# Changing a minibinder against a phosphohistidine phosphatase

The target, a Flavobacteriaceae phosphohistidine phosphatase: MKNLILVRHAKSSWEYDVRDFDRPLKSRGKNDAITVAERFKTSGLLPDLIMTSGANRAKTTAELFNKTLKIPNDRFVVTNELYDFSGGAVMHAITSCDNAVTTLMVFGHNHALTYLANSLGDRGIDNVPTSGLVSIAFNVDNWQDINTNTGKTMLTLFPKDIRTP

The starting binder, 83 residues long: MKVSLKKVEKIIRKIMKGDPESEKLVRILRRRWKKEGGPEDVSDMSDESYAFLMDIVLDVQEDFMTDEQMKEFKEIVAEIESQ

Predicted structure:
């Protein structure tokens, strides 16, 4: 059994004259990330490994999640392989993951994450929103065995759904 | 078929007809794409560059569009891409 948790970075600002890689989060985006992280914690699922894109908005989102989850630094990995918008490099990172990891949490970008959520899971998802989380379970022994339609979508946590009573 | 930034702007103006925020959105998209040094002509874009353009487009649009407008935008883009 392998669990994959896909998280799109929180809402970011376009007010600053910086490269896309360096774009920071908005305050509202930070609040949404914290809200989703707290709700995810109640699921009882805890990642063995966090991997995040090095882009400021993704890395900051992962750091906010980790204030709640408290995963040790040696199991929190920043890699620019996850600065990927089409999904190929993200998929490569997932399938290359150490098989000792049972639960992998990945912070990245659209459309890579929306594509992968639909490709790997069994639930159609129109869009993974900012701070959106999708958890997919796979009945496989190895990350290399993950492929199209091999997963079951177990949980979606989208900020608008959480904030609505 | 890849959807050019000019075509994206046209689609935005159609969906947001009468909303002055549409011109602000278009200006932000142009500034962001220029800042990244991306090609203007879609015939010169790699698949990865195109995915990056569309990521920027959708990320900015979420601040200006309703969920229904976002869905309409994606449907129009998907139709063009299928040709």
């Amino acid at each position: 059994m392998k669990n994959l948790i896909l998280v799109r970075h929180a809402k970011s600002s376009w007010e600053y004259d910086v490269r896309d890689f360096d774009r920071p989060l908005k305050s509202r985006g930070k609040n949404d990330a914290i809200t989703v992280a707290e709700r995810f914690k109640t699921s009882g699922l805890l990642p063995d490994l966090i991997m995040t894109s090095g882009a400021n908005r993704a890395k900051t989102t992962a750091e906010l999640f980790n204030k709640t989850l408290k995963i040790p630094n040696d199991r929190f990995v920043v890699t620019n392989e996850l600065y990927d918008f089409s999904g190929g490099a993200v998929m490569h990172a997932i399938t290359s993951c150490d098989n000792a990891v049972t639960t992998l949490m990945v912070f990245g970008h659209n459309h890579a994450l929306t594509y992968l959520a639909n490709s790997l899971g069994d639930r159609g998802i129109d869009n993974v929103p900012t701070s959106g989380l999708v958890s997919i379970a796979f009945n496989v022994d190895n990350w290399q065995d993950i492929n199209t339609n091999t997963g079951k979508t177990m949980l979606t946590l989208f900020p608008k759904d959480i904030r609505t009573p | 078929m890849k959807v050019s930034l000019k075509k994206v702007e046209k689609i935005i103006r159609k969906i947001m007809k009468g909303d002055p925020e549409s011109e602000k959105l278009v200006r932000i998209l142009r500034r962001r794409w220029k800042k990244e040094g991306g090609p203007e002509d879609v015939s010169d874009m790699s698949d990865e560059s195109y995915a990056f353009l569309m990521d920027i487009v959708l990320d900015v649009q979420e601040d200006f569009m309703t969920d229904e407008q976002m869905k309409e935008f994606k449907e129009i883009v998907a139709e063009i891409e299928s040709q």

The site is mostly loops. On the target, W14 and F85 offer aromatic surfaces, R8, K11, R23, K26 and R57 supply positive charge, and D17, D20 and D126 supply negative charge. The binder faces them with helices 2, 3 and 4.

Nothing here is measured: every structure and outcome is a computed prediction. Each mutant is compared with the reference, the best design so far.

## E62Y/D63E

Q: Could E62Y/D63E weaken the interaction with the target?

A: Yes, it is predicted to weaken it greatly. In helix 3, binder E62 forms a salt bridge with target R8 and a hydrogen bond with N127, while binder D63 pairs with target K11 and K26. The mutant cannot be placed reliably. Lost charge at 62 is a plausible cause, though the changes are not separated.

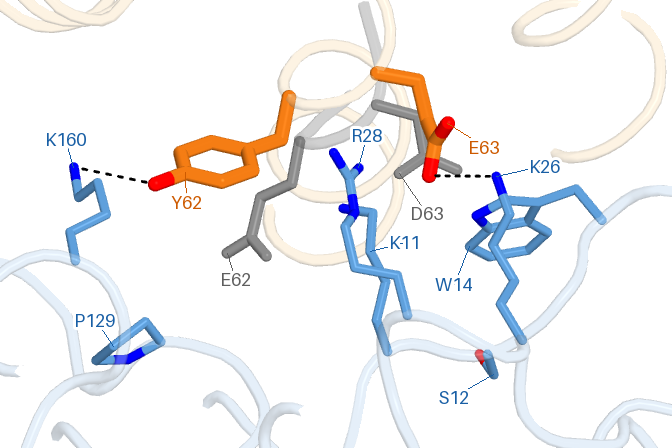
E62Y/D63E near target K11, W14 and K26, with old side chains gray, new ones orange and target residues blue. Each close-up shows one of several predicted models, with close polar atoms joined by dashes; the discussion ignores those that don't recur across predictions.

## E36M

Q: Does the binder bind better with E36M?

A: No, the prediction is worse. E36, in helix 2, rests against target D20 and hydrogen-bonds to its backbone. Methionine is poorly suited to that bond, which may be why the binding pose becomes uncertain.

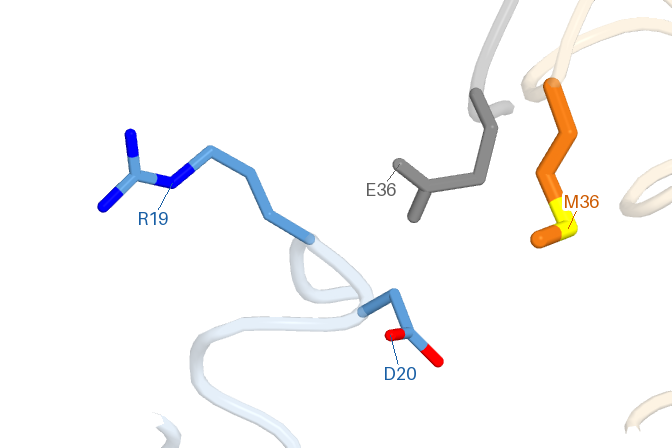
E36M beside target R19 and D20.

## E48V

Q: Is it fair to say that E48V outperforms the reference?

A: No, predicted binding is on par. Valine removes a helix 3 charge near the like-charged target D84, but finds no lasting contact. Meanwhile, binder L58 leaves target H111, and binder D55 sits close to target D20.

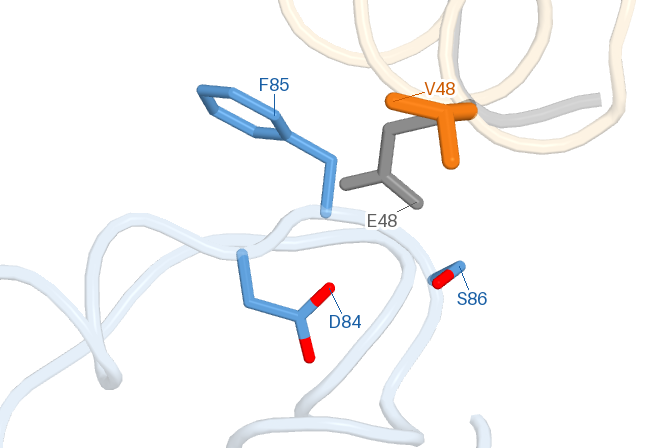
E48V with target D84, F85 and S86.

## F52I

Q: Does F52I retain, exceed or fall short of the reference's binding?

A: It is predicted to fall short. The ring of F52, in helix 3, lies against target D20 and F85. With isoleucine, no dependable pose emerges, suggesting that a smaller, branched hydrophobe cannot replace that flat surface.

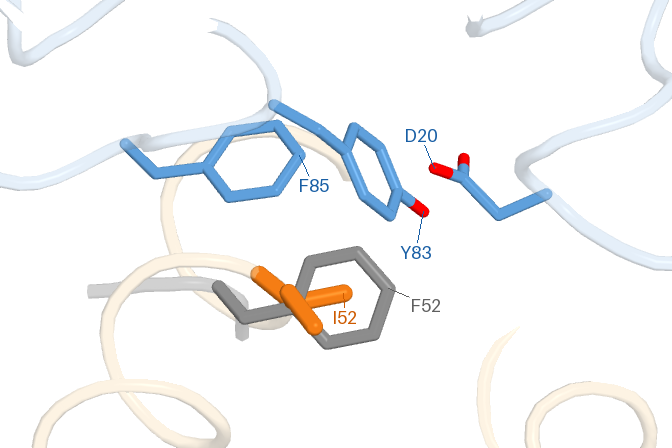
F52I among target D20, Y83 and F85.

## D55E

Q: What would you expect from D55E?

A: Expect roughly unchanged binding. In helix 3, D55 pairs with target R57 and touches F85 and N110. Glutamate keeps these contacts and also reaches target R8, H9 and the N110 backbone. Binder D59 loses its bridge to R8, however, so the gains may amount to a trade.

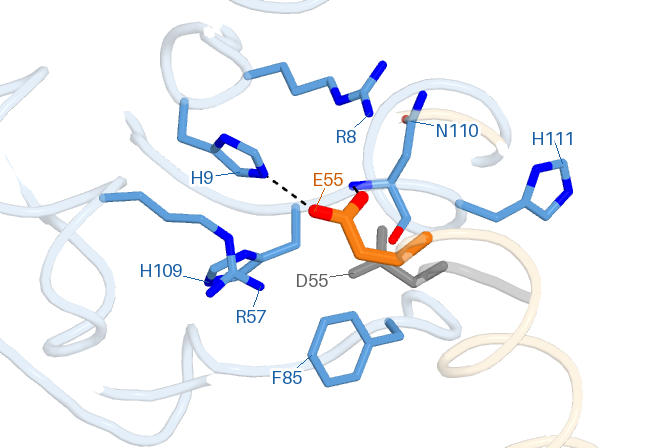
D55E with target R8, H9, R57, F85 and N110.

## L58T

Q: Is L58T a stronger binder than the reference?

A: Yes, it is predicted to be much stronger. This helix 3 position swaps packing against target H111 for a hydrogen bond to R8. Binder E62 also gains a hydrogen bond to target T130, and binder K71 a salt bridge to target D126. The smaller side chain may let the binder settle differently. L58T is carried forward.

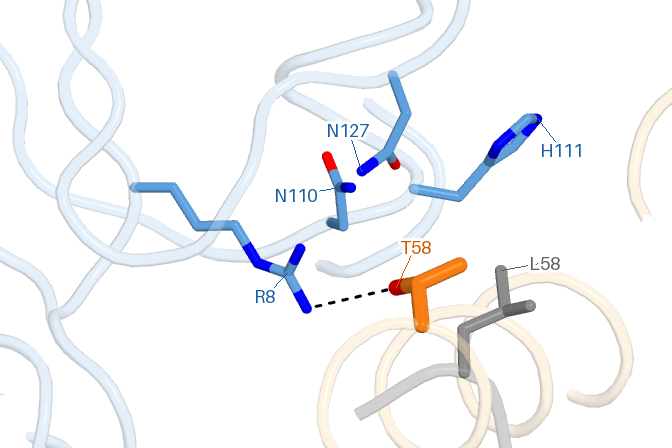
L58T near target R8, N110 and H111.

## R32K/Y50I

Q: Could R32K/Y50I weaken the interaction?

A: Yes, it likely does, by prediction. R32, in helix 2, lies on target W14 and hydrogen-bonds to the backbone of Y16 and V18. Lysine loses the V18 bond. In helix 3, Y50 only grazes target H111, and isoleucine has no consistent partner. The binder's K71 bridge to target D126 also disappears. Either change could be responsible.

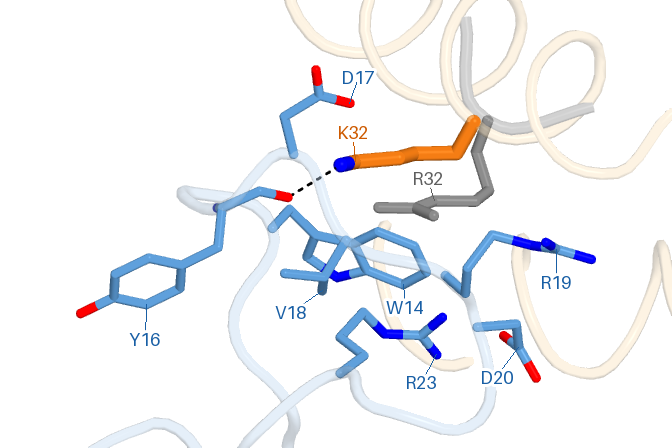
R32K with target W14, Y16, V18 and R23.

## E48Y

Q: Does the binder bind better with E48Y?

A: No, the prediction is about the same. In this reference, E48 just brushes target S86, whereas tyrosine packs against F85. Binder D55 again ends up near target D20. With valine also tolerated, position 48 appears peripheral.

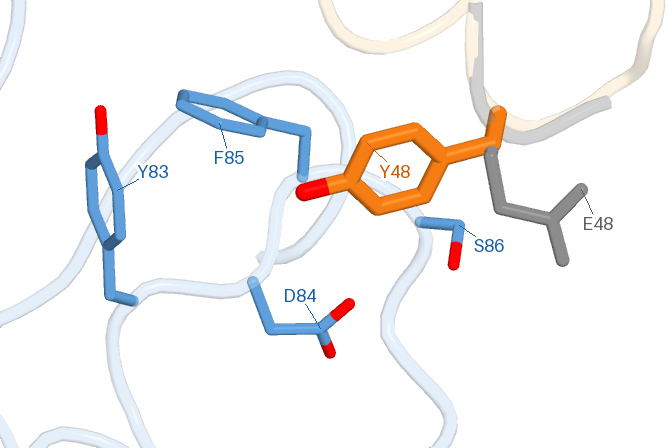
E48Y beside target F85 and S86.

## D55N

Q: Would it be accurate to say that D55N outperforms the reference?

A: Yes, by a large predicted margin. Here D55 pairs with target R8 and R57. Asparagine gives up those salt bridges, hydrogen-bonds to target D20 and R57, and stays against F85. A compact, neutral amide plausibly suits a spot between opposite charges.

Nearby, binder D59 shifts from target K11 and S12 to H9 and R57, and binder E62 picks up K11. D55N joins L58T in the reference.

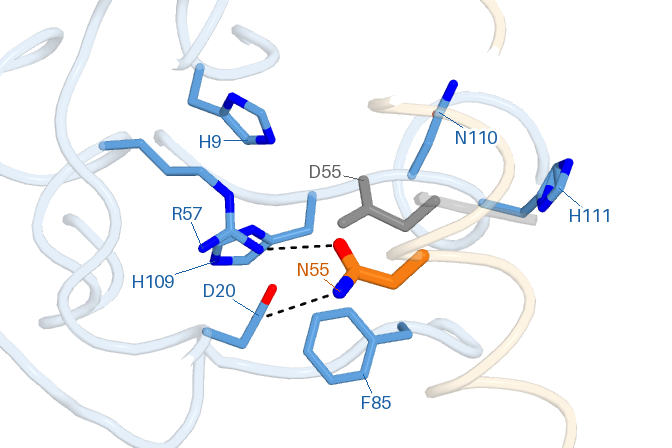
D55N with target D20, R57, F85 and N110.

## N55H

Q: Does N55H retain, exceed or fall short of the reference's binding?

A: It falls far short in the prediction. Histidine keeps the contacts with target D20, R57 and F85, and adds a hydrogen bond to the N110 backbone. These contacts do not explain the drop, though a rigid ring may fit less comfortably.

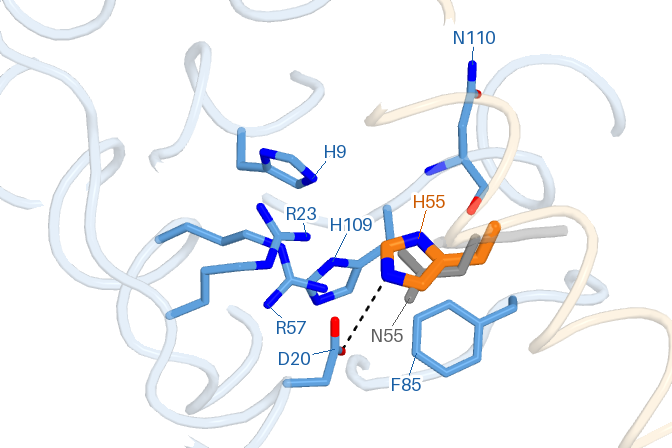
N55H among target D20, R57, F85 and N110.

## E62Q/K74M

Q: What would you expect from E62Q/K74M?

A: Expect much weaker binding. Glutamine preserves E62's contacts with target T130 but loses the salt bridges to R8 and K11. In helix 4, methionine replaces K74's hydrogen bond to the target D126 backbone with packing on H111. Binder N55 also loses its bonds to target D20 and R57. The missing charge at 62 is a likely contributor, but is not isolated.

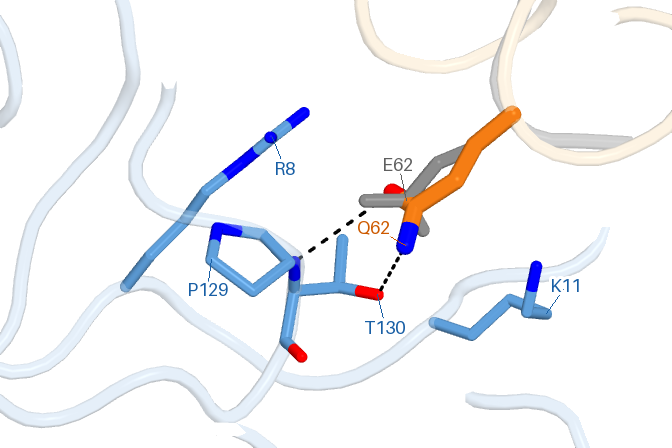
E62Q with target R8, K11 and T130.

## R32Y/N55H

Q: Is R32Y/N55H a stronger binder than the reference?

A: No, it is predicted to be weaker. Y32 spreads across target W14, D20 and R23, keeping arginine's backbone bond to Y16 but not to V18. H55 retains asparagine's partners, while binder D59 loses target H9 and binder E62 loses target K11. N55H alone fares worse still, so tyrosine may soften its cost.

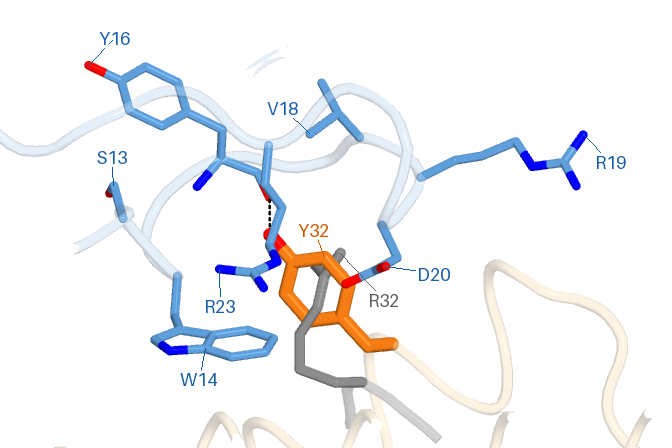
R32Y near target W14, Y16, D20 and R23.

## E62I

Q: Could E62I weaken the interaction?

A: Yes, the predicted loss is large. Isoleucine can reproduce neither E62's salt bridges to target R8 and K11 nor its side-chain hydrogen bonding to T130, and the pose becomes unreliable. This lone change ties the loss to position 62.

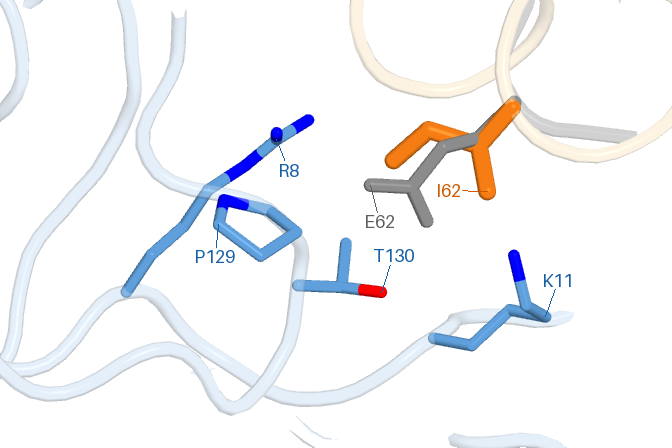
E62I, overlaid on the earlier design's pose, with target R8, K11 and T130.

## V60N/K71R

Q: Does the binder bind better with V60N/K71R?

A: No, the prediction is far worse. V60, in helix 3, rests on target W14; asparagine stays there and adds a hydrogen bond. In helix 4, arginine scarcely reaches target D126, losing K71's salt bridge. Binder E62 also loosens its hold on target T130. Either the lost bridge or a polar group against tryptophan could be costly.

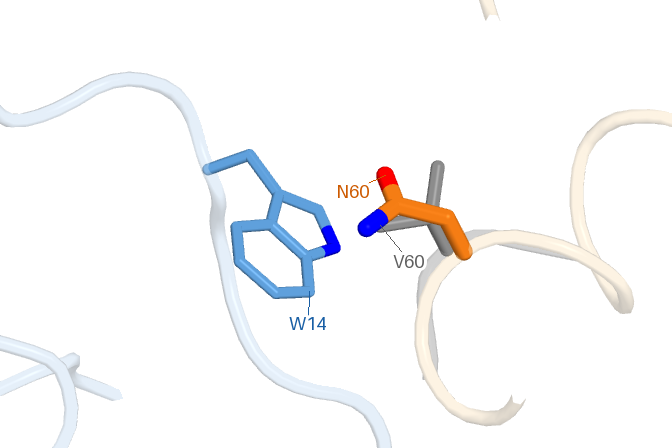
V60N beside target W14.

## E62V

Q: Can we say that E62V outperforms the reference?

A: No, it is predicted to underperform badly. Like isoleucine, valine leaves the binder without a trustworthy pose. A short hydrocarbon offers no charge to target R8 and K11 and no polar group to T130, which probably explains the result.

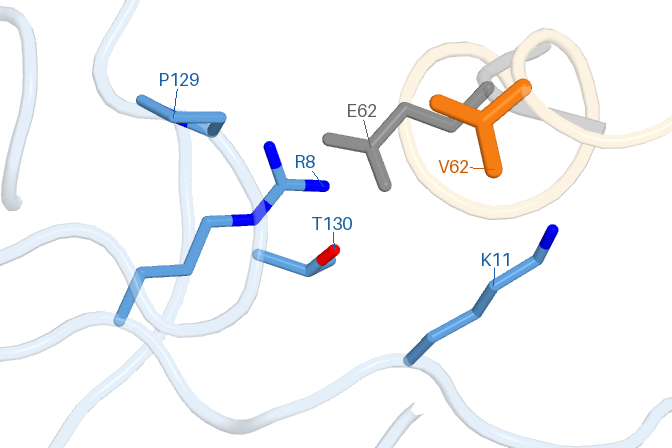
E62V with target R8, K11 and T130.

## E36D/M54Y

Q: Does E36D/M54Y retain, exceed or fall short of the reference's binding?

A: It is predicted to fall far short. E36 lies against target R19 and D20 and bonds to the D20 backbone. The shorter aspartate loses these contacts and puts its charge near D20's. In helix 3, Y54 packs against target H111, which methionine only skims. Binder F52 and N55 also lose touch with D20, suggesting disruption around 36, although M54Y may contribute.

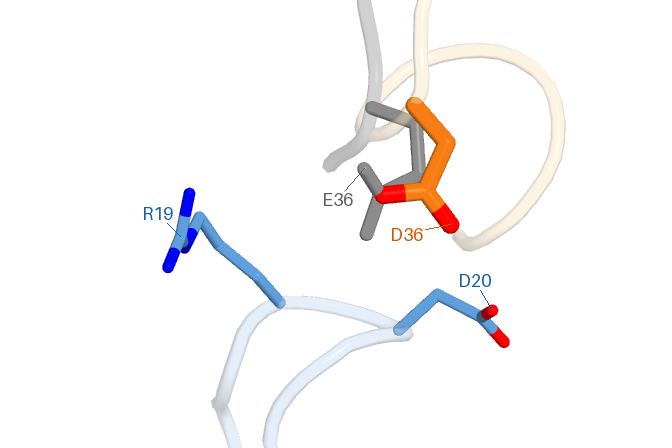
E36D beside target R19 and D20.

## R32Q/T58L

Q: What would you expect from R32Q/T58L?

A: Expect stronger binding, probably. Glutamine keeps R32's contacts with target W14 and the V18 backbone, drops the Y16 bond, and removes a positive charge near target R23. The restored L58 packs against target N110 and H111, while threonine's backbone bond to R8 is lost. Binder N55 also loses its bond to target D20.

Relief of repulsion may help, especially as leucine earlier trailed threonine, but neither change is tested alone here. Both are carried forward.

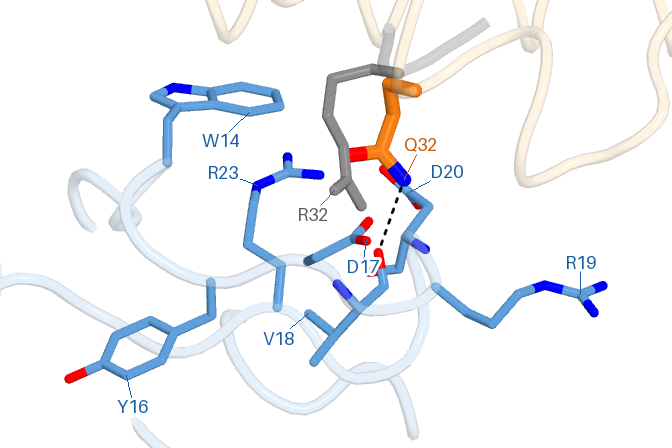
R32Q with target W14, V18 and R23.

## K35Q/D63A

Q: Is K35Q/D63A a stronger binder than the reference?

A: No, it is predicted to be far weaker. In helix 2, glutamine reduces K35's salt bridge with target D17 to a hydrogen bond and loses contact with R19. Alanine removes D63's bridges to target K11 and K26. Binder R31 picks up D17, apparently without making up the difference. The cost cannot be divided between the changes.

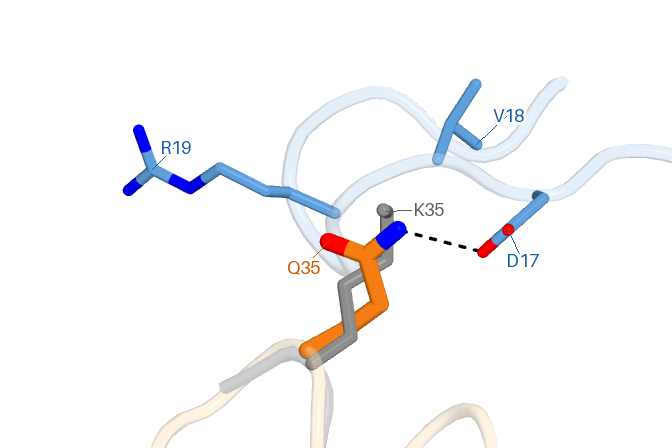
K35Q with target D17, V18 and R19.

## The best design

The best design comes from the R32Q/T58L mutant: MKVSLKKVEKIIRKIMKGDPESEKLVRILRRQWKKEGGPEDVSDMSDESYAFLMNIVLDVQEDFMTDEQMKEFKEIVAEIESQ

With leucine back at 58, it differs from the start only by R32Q/D55N. It is predicted to bind far better, and its interface is modelled with confidence.

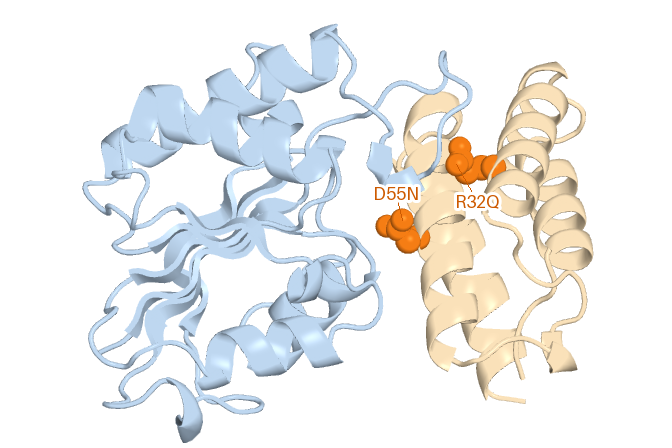
The final complex, with the target pale blue, the binder pale orange and side chains that differ from the start as orange spheres.

## What this target wants from a binder

The predictions favor acidic residues along helix 3, facing the target's basic patch. Glutamate at binder position 62 has the clearest support, pairing with target R8 and K11 and bonding to T130. Binder D59 engages target R8, R23 and R57, and binder D63 engages K11 and K26.

Against target F85, they favor phenylalanine at binder 52 and a compact, neutral asparagine at 55. Target W14 is covered by binder I28, Q32 and V60, though glutamine's benefit is seen only alongside T58L. Position 58 can take threonine or leucine, depending on context, and 48 is permissive.

At the edges, the favored design keeps glutamate at binder 36, long enough to reach target R19 and the D20 backbone. It also keeps binder K35 opposite target D17, and binder K71 and K74 by target D126, although these lysines are only tested in paired changes.

The predictions argue against hydrophobes at 62, histidine at 55, isoleucine at 52 and methionine at 36, and more tentatively against shortening E36 or neutralizing K35 and D63 together. Extra contacts alone do not guarantee better predicted binding.